# Designing a minibinder against a bacterial HIT domain-containing protein

A proline sits in a target loop, between an asparagine and two isoleucines, at the site studied here. The target is a bacterial HIT domain-containing protein, and the binder is a 70-residue miniprotein. Every structure and outcome here is computed, and none is measured.

Target sequence: MSDSSFVNPNNTQARGDDTYKNIIDKIKEDKVCPFCPEQLALYHKNPIITENDTWLLTKNMYPYKGAKHHFLLIHKKHISSPEELSADAKKDLFDIILWTNRELKIPGGTFFMRYGDTRYTGASVAHLHAQLVSSDPTQEGYEPVLARIG

Starting binder: SRSEEEKKEALADFIESAREYEKEGTFNFKVFKRQARYLVRGYGFSDEVKEALEKSGGSEELLDALEKYL

Structure prediction before any mutation:
Amino acid sequence: MSDSSFVNPNNTQARGDDTYKNIIDKIKEDKVCPFCPEQLALYHKNPIITENDTWLLTKNMYPYKGAKHHFLLIHKKHISSPEELSADAKKDLFDIILWTNRELKIPGGTFFMRYGDTRYTGASVAHLHAQLVSSDPTQEGYEPVLARIG
Amino acid sequence: SRSEEEKKEALADFIESAREYEKEGTFNFKVFKRQARYLVRGYGFSDEVKEALEKSGGSEELLDALEKYL
Repeated sequence: MSDSSFVNPNNTQARGDDTYKNIIDKIKEDKVCPFCPEQLALYHKNPIITENDTWLLTKNMYPYKGAKHHFLLIHKKHISSPEELSADAKKDLFDIILWTNRELKIPGGTFFMRYGDTRYTGASVAHLHAQLVSSDPTQEGYEPVLARIG
Repeated sequence: SRSEEEKKEALADFIESAREYEKEGTFNFKVFKRQARYLVRGYGFSDEVKEALEKSGGSEELLDALEKYL
């Protein structure tokens, strides 16, 4: 997969069916970045919950099985690597994570960022974003949330 | 270009998601209105829909206005 590709359809198998893969295939055919502001509304139907100067917060449309919360933290400008983050963007990222935990009363979670060559990361979208995942261990039938790392 | 069915499905999905989100009480109308604007412009909705969106001054009013075009 070329590093210039905006999406990687090969990294959709963790969702367990072809629906997500078909959507990513269509986006690749359209040759657009789905996380840039003009395109996000066309491909992402969940409302943007909040923002700061450099990040958007929204619910993932395709949450991991068992997640009570699964958020996307999308960088507002098109970059693909944390090396491209400004100092302000780094601070803003943790600010919006902490805001999310406080506002939604999230007692614990996992924050991660897939970056760089999507063949190594399992990321479906190259545009830099982070994910915040939290489970509900009190729910009947609880099992840990599973994610493929790469 | 997008079909009329595709446009209505996207709008319906957006409205459903927004109404569910508003129940949680963390709605930011300014951000939501901007996202809705990108959606109606990008899908090629009519000027009537765009004008109804811009006249809306709150979340319920905006969602009610958009539902008329489903």

The starting binder sets two helices against target loop H44–I48 and its surroundings. Substitutions always refer to the binder, and each mutant is compared with the baseline, the best design so far.

## Y38F

Problem: What follows when Y38F removes a hydroxyl from helix 2?

Solution: The mutant is predicted to bind worse. Binder Y38 packs against target E38, whereas the phenylalanine version cannot be placed reliably on the target. The hydroxyl may suit this acidic neighbor, although it makes no identified hydrogen bond. Y38 stays.

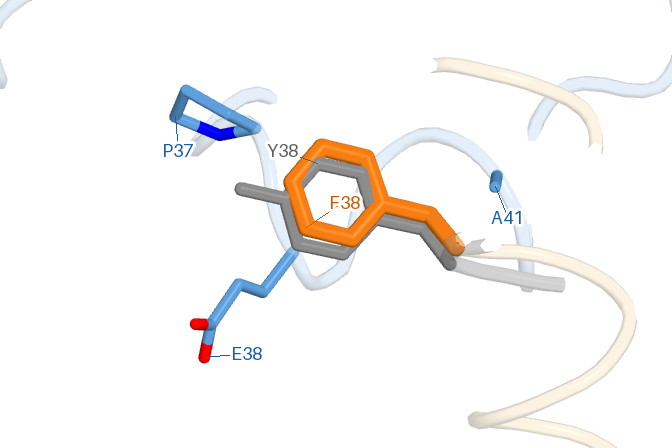
Y38F beside target P37, E38 and A41, with the old side chain gray, the new one orange and target residues blue. Each close-up shows one of several predicted models, with close polar atoms joined by dashes; the discussion ignores those that don't recur across predictions.

## L39I

Problem: How does L39I, which moves a side-chain branch in helix 2, fare?

Solution: Predicted binding is reduced. L39 only grazes target A41 and L42, yet the mutant has no dependable docking position. Such light contacts explain little; isoleucine's branch near the backbone may suit the helix less well. Leucine is retained.

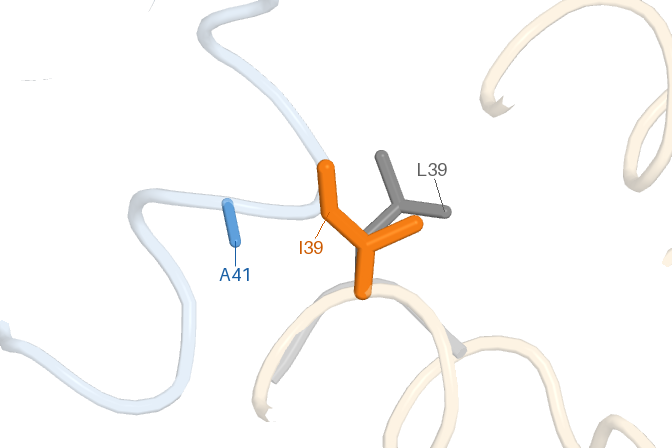
L39I near target A41.

## Y21F

Problem: What does Y21F, removing a hydroxyl from helix 1, do?

Solution: This mutant is predicted to bind far better. Y21 rests on target P47 and I49, while F21 lies against I49 and L104. A wholly nonpolar ring plausibly suits these two hydrophobic side chains.

Elsewhere, binder A10 gains packing on target K45, binder F14 meets target P47, and binder T26 forms a backbone hydrogen bond with target E103. The salt bridge from binder E24 to target K59 disappears, as do binder Q35's contacts with target N46 and P47. Y21F becomes the baseline.

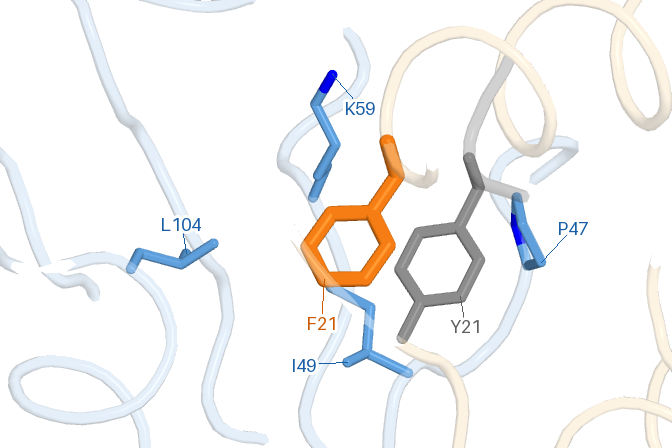
Y21F with target P47, I49, K59 and L104.

## F27W

Problem: What is the effect of a larger ring, F27W, in the loop between helices 1 and 2?

Solution: The mutant is expected to be a much weaker binder. F27 spans target P47, I48 and I49, but W27 reaches only P47. Binder A10, F14 and S17 also lose packing, although the E24 salt bridge returns. Tryptophan may be too bulky here, and it is not kept.

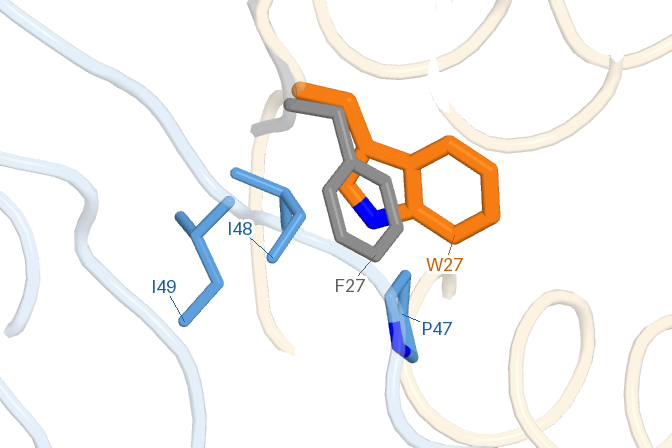
F27W beside target P47, I48 and I49.

## A10D

Problem: How does helix 1 take the negative charge of A10D?

Solution: By the model, the mutant is far less likely to bind. A10 packs against target K45; with aspartate, no convincing complex emerges. Pairing with the lysine might seem attractive, but aspartate favors helices less than alanine and may be costly to bury. A10 remains.

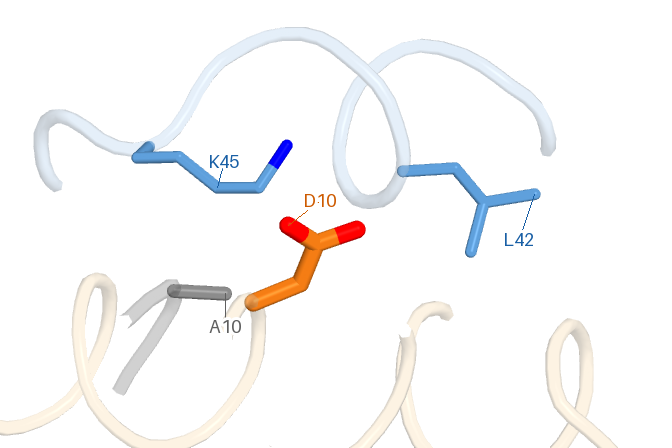
A10D near target L42 and K45.

## F14Y

Problem: What comes of adding a hydroxyl to helix 1 with F14Y?

Solution: Predicted binding is sharply reduced. Both rings pack on target P47, so the contacts do not account for the drop. The hydroxyl may land somewhere unsuited to a polar group. The baseline keeps F14.

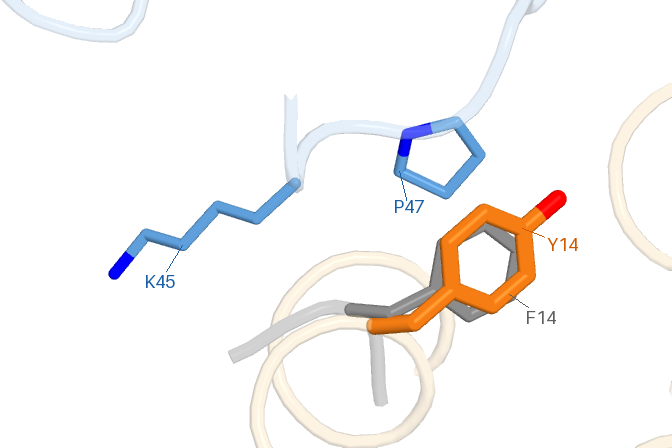
F14Y with target K45 and P47.

## Q35R

Problem: How does Q35R, a longer and positively charged side chain in helix 2, perform?

Solution: It is predicted to bind much worse. Q35 fits against target A41 and I48, while the arginine mutant finds no reliable placement. This spot may lack room for a larger side chain. Glutamine stays.

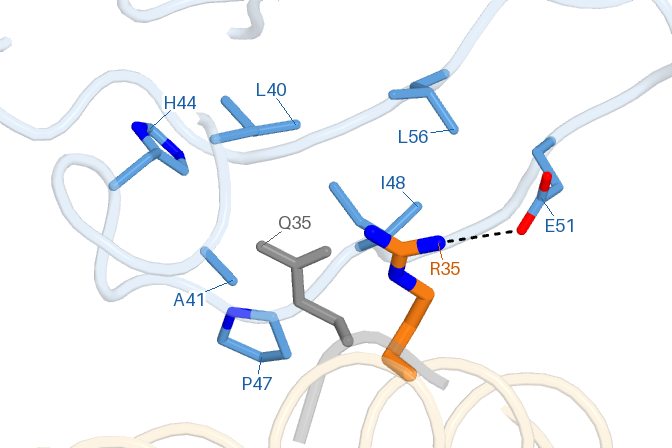
Q35R among target residues including A41, H44, P47, I48 and E51.

## F21L

Problem: What happens when F21L trades an aromatic side chain for an aliphatic one?

Solution: A far weaker binder is expected. L21 packs on target P47 and I49, giving up the contact F21 makes with L104. Binder T26 loses its hydrogen bond to target E103, and the restored E24 salt bridge does not compensate. Hydrophobicity alone seems insufficient without the ring's reach, so F21 is retained.

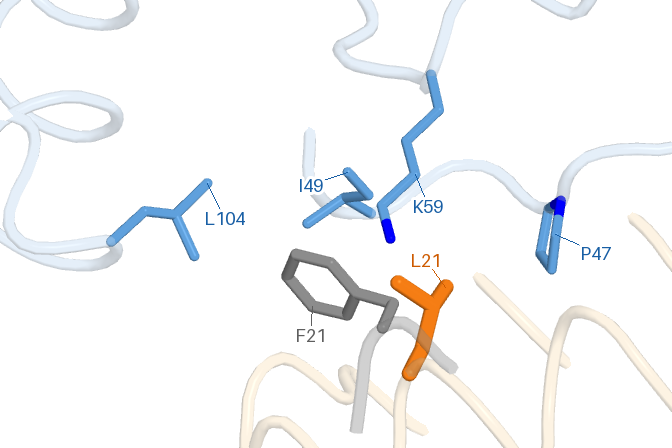
F21L beside target P47, I49, K59 and L104.

## Y43V

Problem: What does the smaller side chain of Y43V do in helix 2?

Solution: The mutant is much less likely to bind, by the model. Y43 packs on target L42 and K45, hydrogen-bonding to the backbone of L42 and also to K45. Valine, short and without a hydroxyl, makes no lasting contact, and binder F21 also leaves target L104. Losing both packing and hydrogen bonds probably explains the result. Y43 stays.

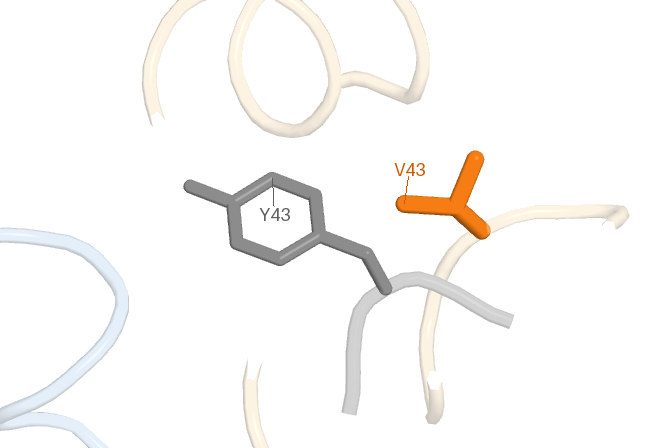
Y43V, with the old binder laid onto the new pose and no target residue close enough to draw.

## F14I

Problem: How does the branched side chain of F14I fare in helix 1?

Solution: Predicted binding is greatly reduced. I14 packs on target K45 instead of P47, the binder shifts, and its S17 loses both packing and a hydrogen bond with target N46. Isoleucine may be a poor match for the space a flat ring fills. The substitution is dropped.

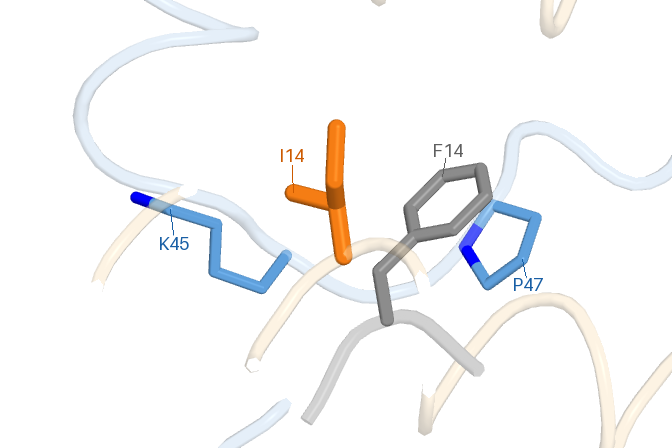
F14I with target K45 and P47.

## R2M

Problem: What follows when R2M removes a charge near the binder's N terminus?

Solution: The mutant is predicted to bind far worse. R2 merely brushes target L42, yet methionine leaves the model without a trustworthy complex. That faint contact does not explain so large an effect. R2 is kept.

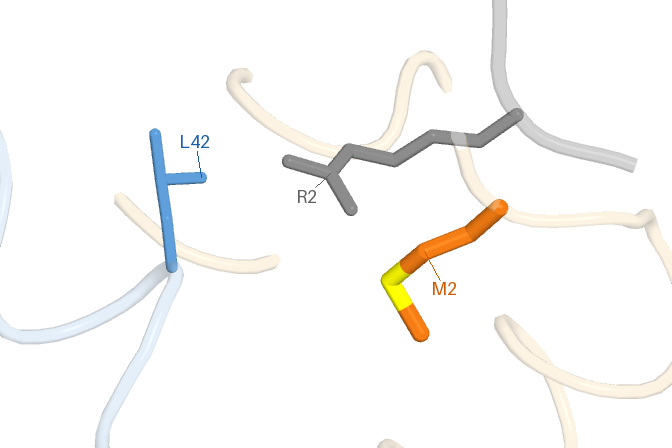
R2M near target L42.

## F21N

Problem: What is the effect of a small polar amide, F21N, in helix 1?

Solution: This is expected to be a much weaker binder. N21 touches target P47 but neither I49 nor L104, and binder A10, F14 and S17 lose packing. The E24 salt bridge reappears. Asparagine seems too short and polar for the hydrophobic patch, so the baseline stands.

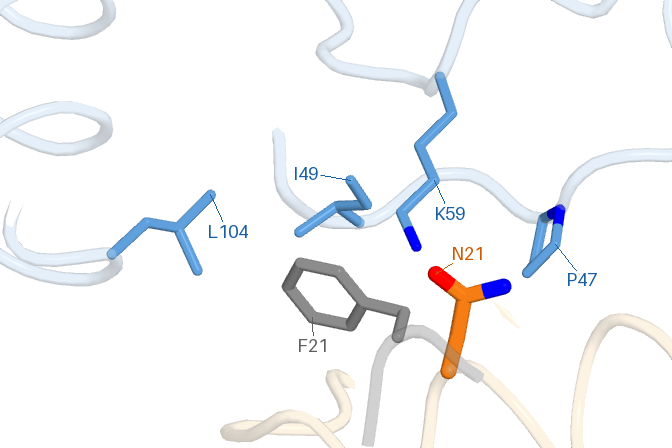
F21N beside target P47, I49, K59 and L104.

## F14M

Problem: How does a flexible hydrophobic chain, F14M, serve in place of the ring?

Solution: By the model, binding is far less likely. M14 leaves target P47 and only skims K45, while binder F27 loses target I48. With tyrosine, isoleucine and methionine all trailing, this position appears to favor a flat, nonpolar ring. F14 remains.

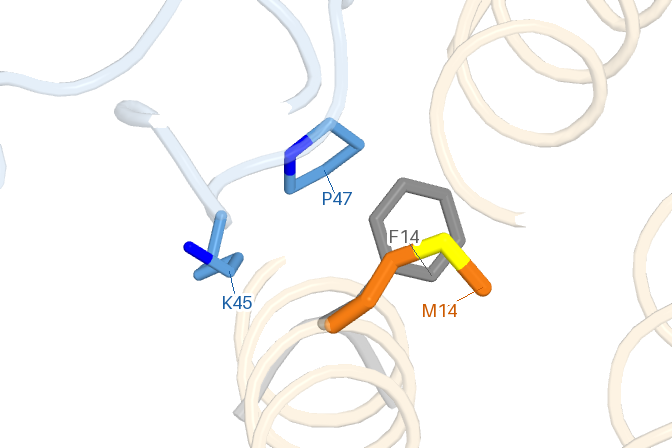
F14M with target K45 and P47.

## Q35W

Problem: What comes of placing a large aromatic side chain in helix 2 with Q35W?

Solution: The mutant is predicted to bind much worse. Beyond glutamine's partners, target A41 and I48, tryptophan reaches L40, H44, N46 and P47. However, the binder shifts: its A10 and D13 leave target K45, and its F14 leaves target P47. As with arginine, bulk may be the obstacle, here gaining local contact at the expense of helix 1. Q35 is retained.

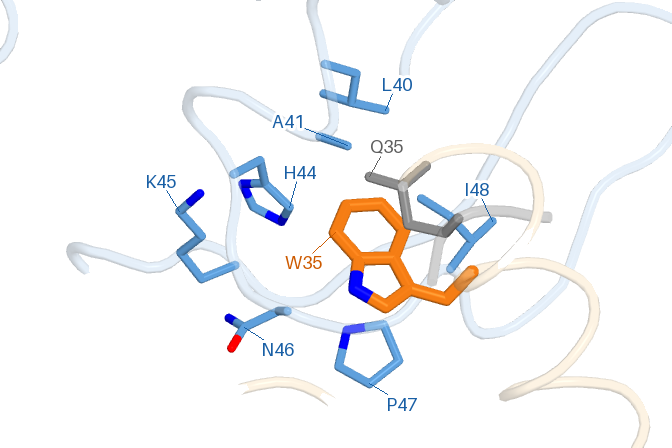
Q35W among target L40, A41 and H44–I48.

## F27I

Problem: What does F27I, a smaller branched side chain, do in the connecting loop?

Solution: Predicted binding is improved. I27 keeps target P47 but gives up I48 and I49. Binder A18 now packs on P47, and binder F21 and E24 engage target K59, while binder A10, F14 and S17 lose packing.

F27W produces much the same changes with the opposite outcome, so contacts alone do not settle the reason. A smaller side chain may let the binder seat more comfortably. F27I joins Y21F in the baseline.

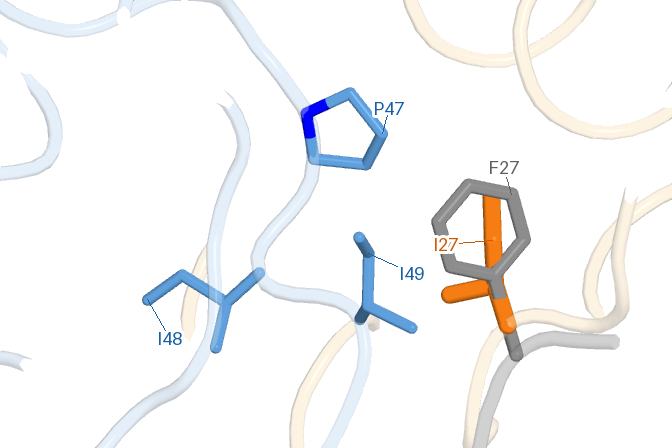
F27I beside target P47, I48 and I49.

## V31P

Problem: How does a proline near the start of helix 2, V31P, fare?

Solution: The mutant is expected to be a stronger binder. P31 packs on target I48, T50 and E51, just as valine does, and binder N28 gains a hydrogen bond to target T50. Proline is often tolerated in a helix's first turn, and its rigidity may help position the preceding loop. V31P is carried forward.

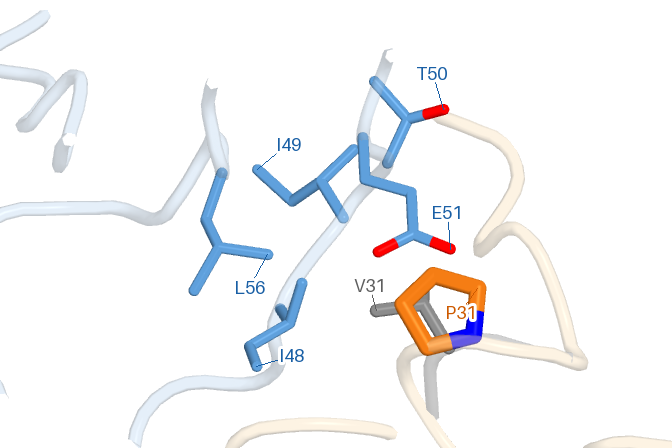
V31P with target I48, I49, T50, E51 and L56.

## Y21F+F27I+V31P

The best design overall is Y21F+F27I+V31P. It is predicted to bind far better than the starting binder, and its interface is modelled with confidence.

Final binder: SRSEEEKKEALADFIESAREFEKEGTINFKPFKRQARYLVRGYGFSDEVKEALEKSGGSEELLDALEKYL

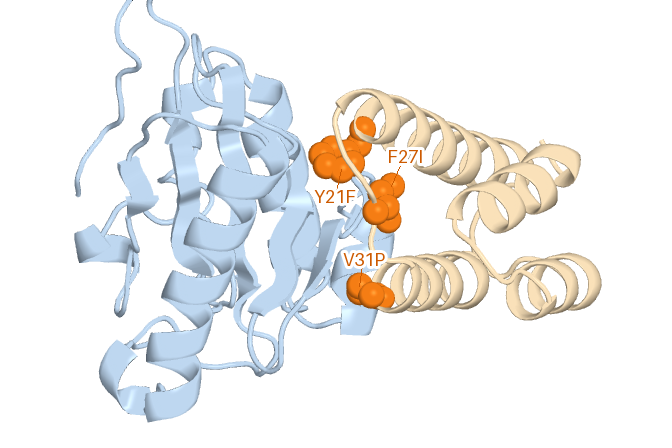
The whole final complex, with the target pale blue, the binder pale orange and side chains that differ from the start as orange spheres.

## What this target wants from a binder

The predictions favor nonpolar cover for target P47, supplied by binder A18, I27 and F32, and a phenylalanine at binder position 21 reaching target I49 and L104. They also favor proline at binder position 31, against target I48, T50 and E51.

Polar contacts complete the modelled interface. Binder S17 hydrogen-bonds to target N46, binder N28 to target I49 and T50, and binder Q35 to the backbone of target N46 and I48. Binder E24 and R34 form salt bridges with target K59 and E51, respectively. Tyrosine is preferred at binder positions 38 and 43, the first packing on target P37 and E38, the second bonding to target L42 and K45.

In the binder, the predictions argue against extra bulk at 27 or 35, polar or smaller side chains at 21, and aspartate at 10. They also favor keeping R2, F14 and L39, where every replacement tried lowers predicted binding even though the original contacts are modest.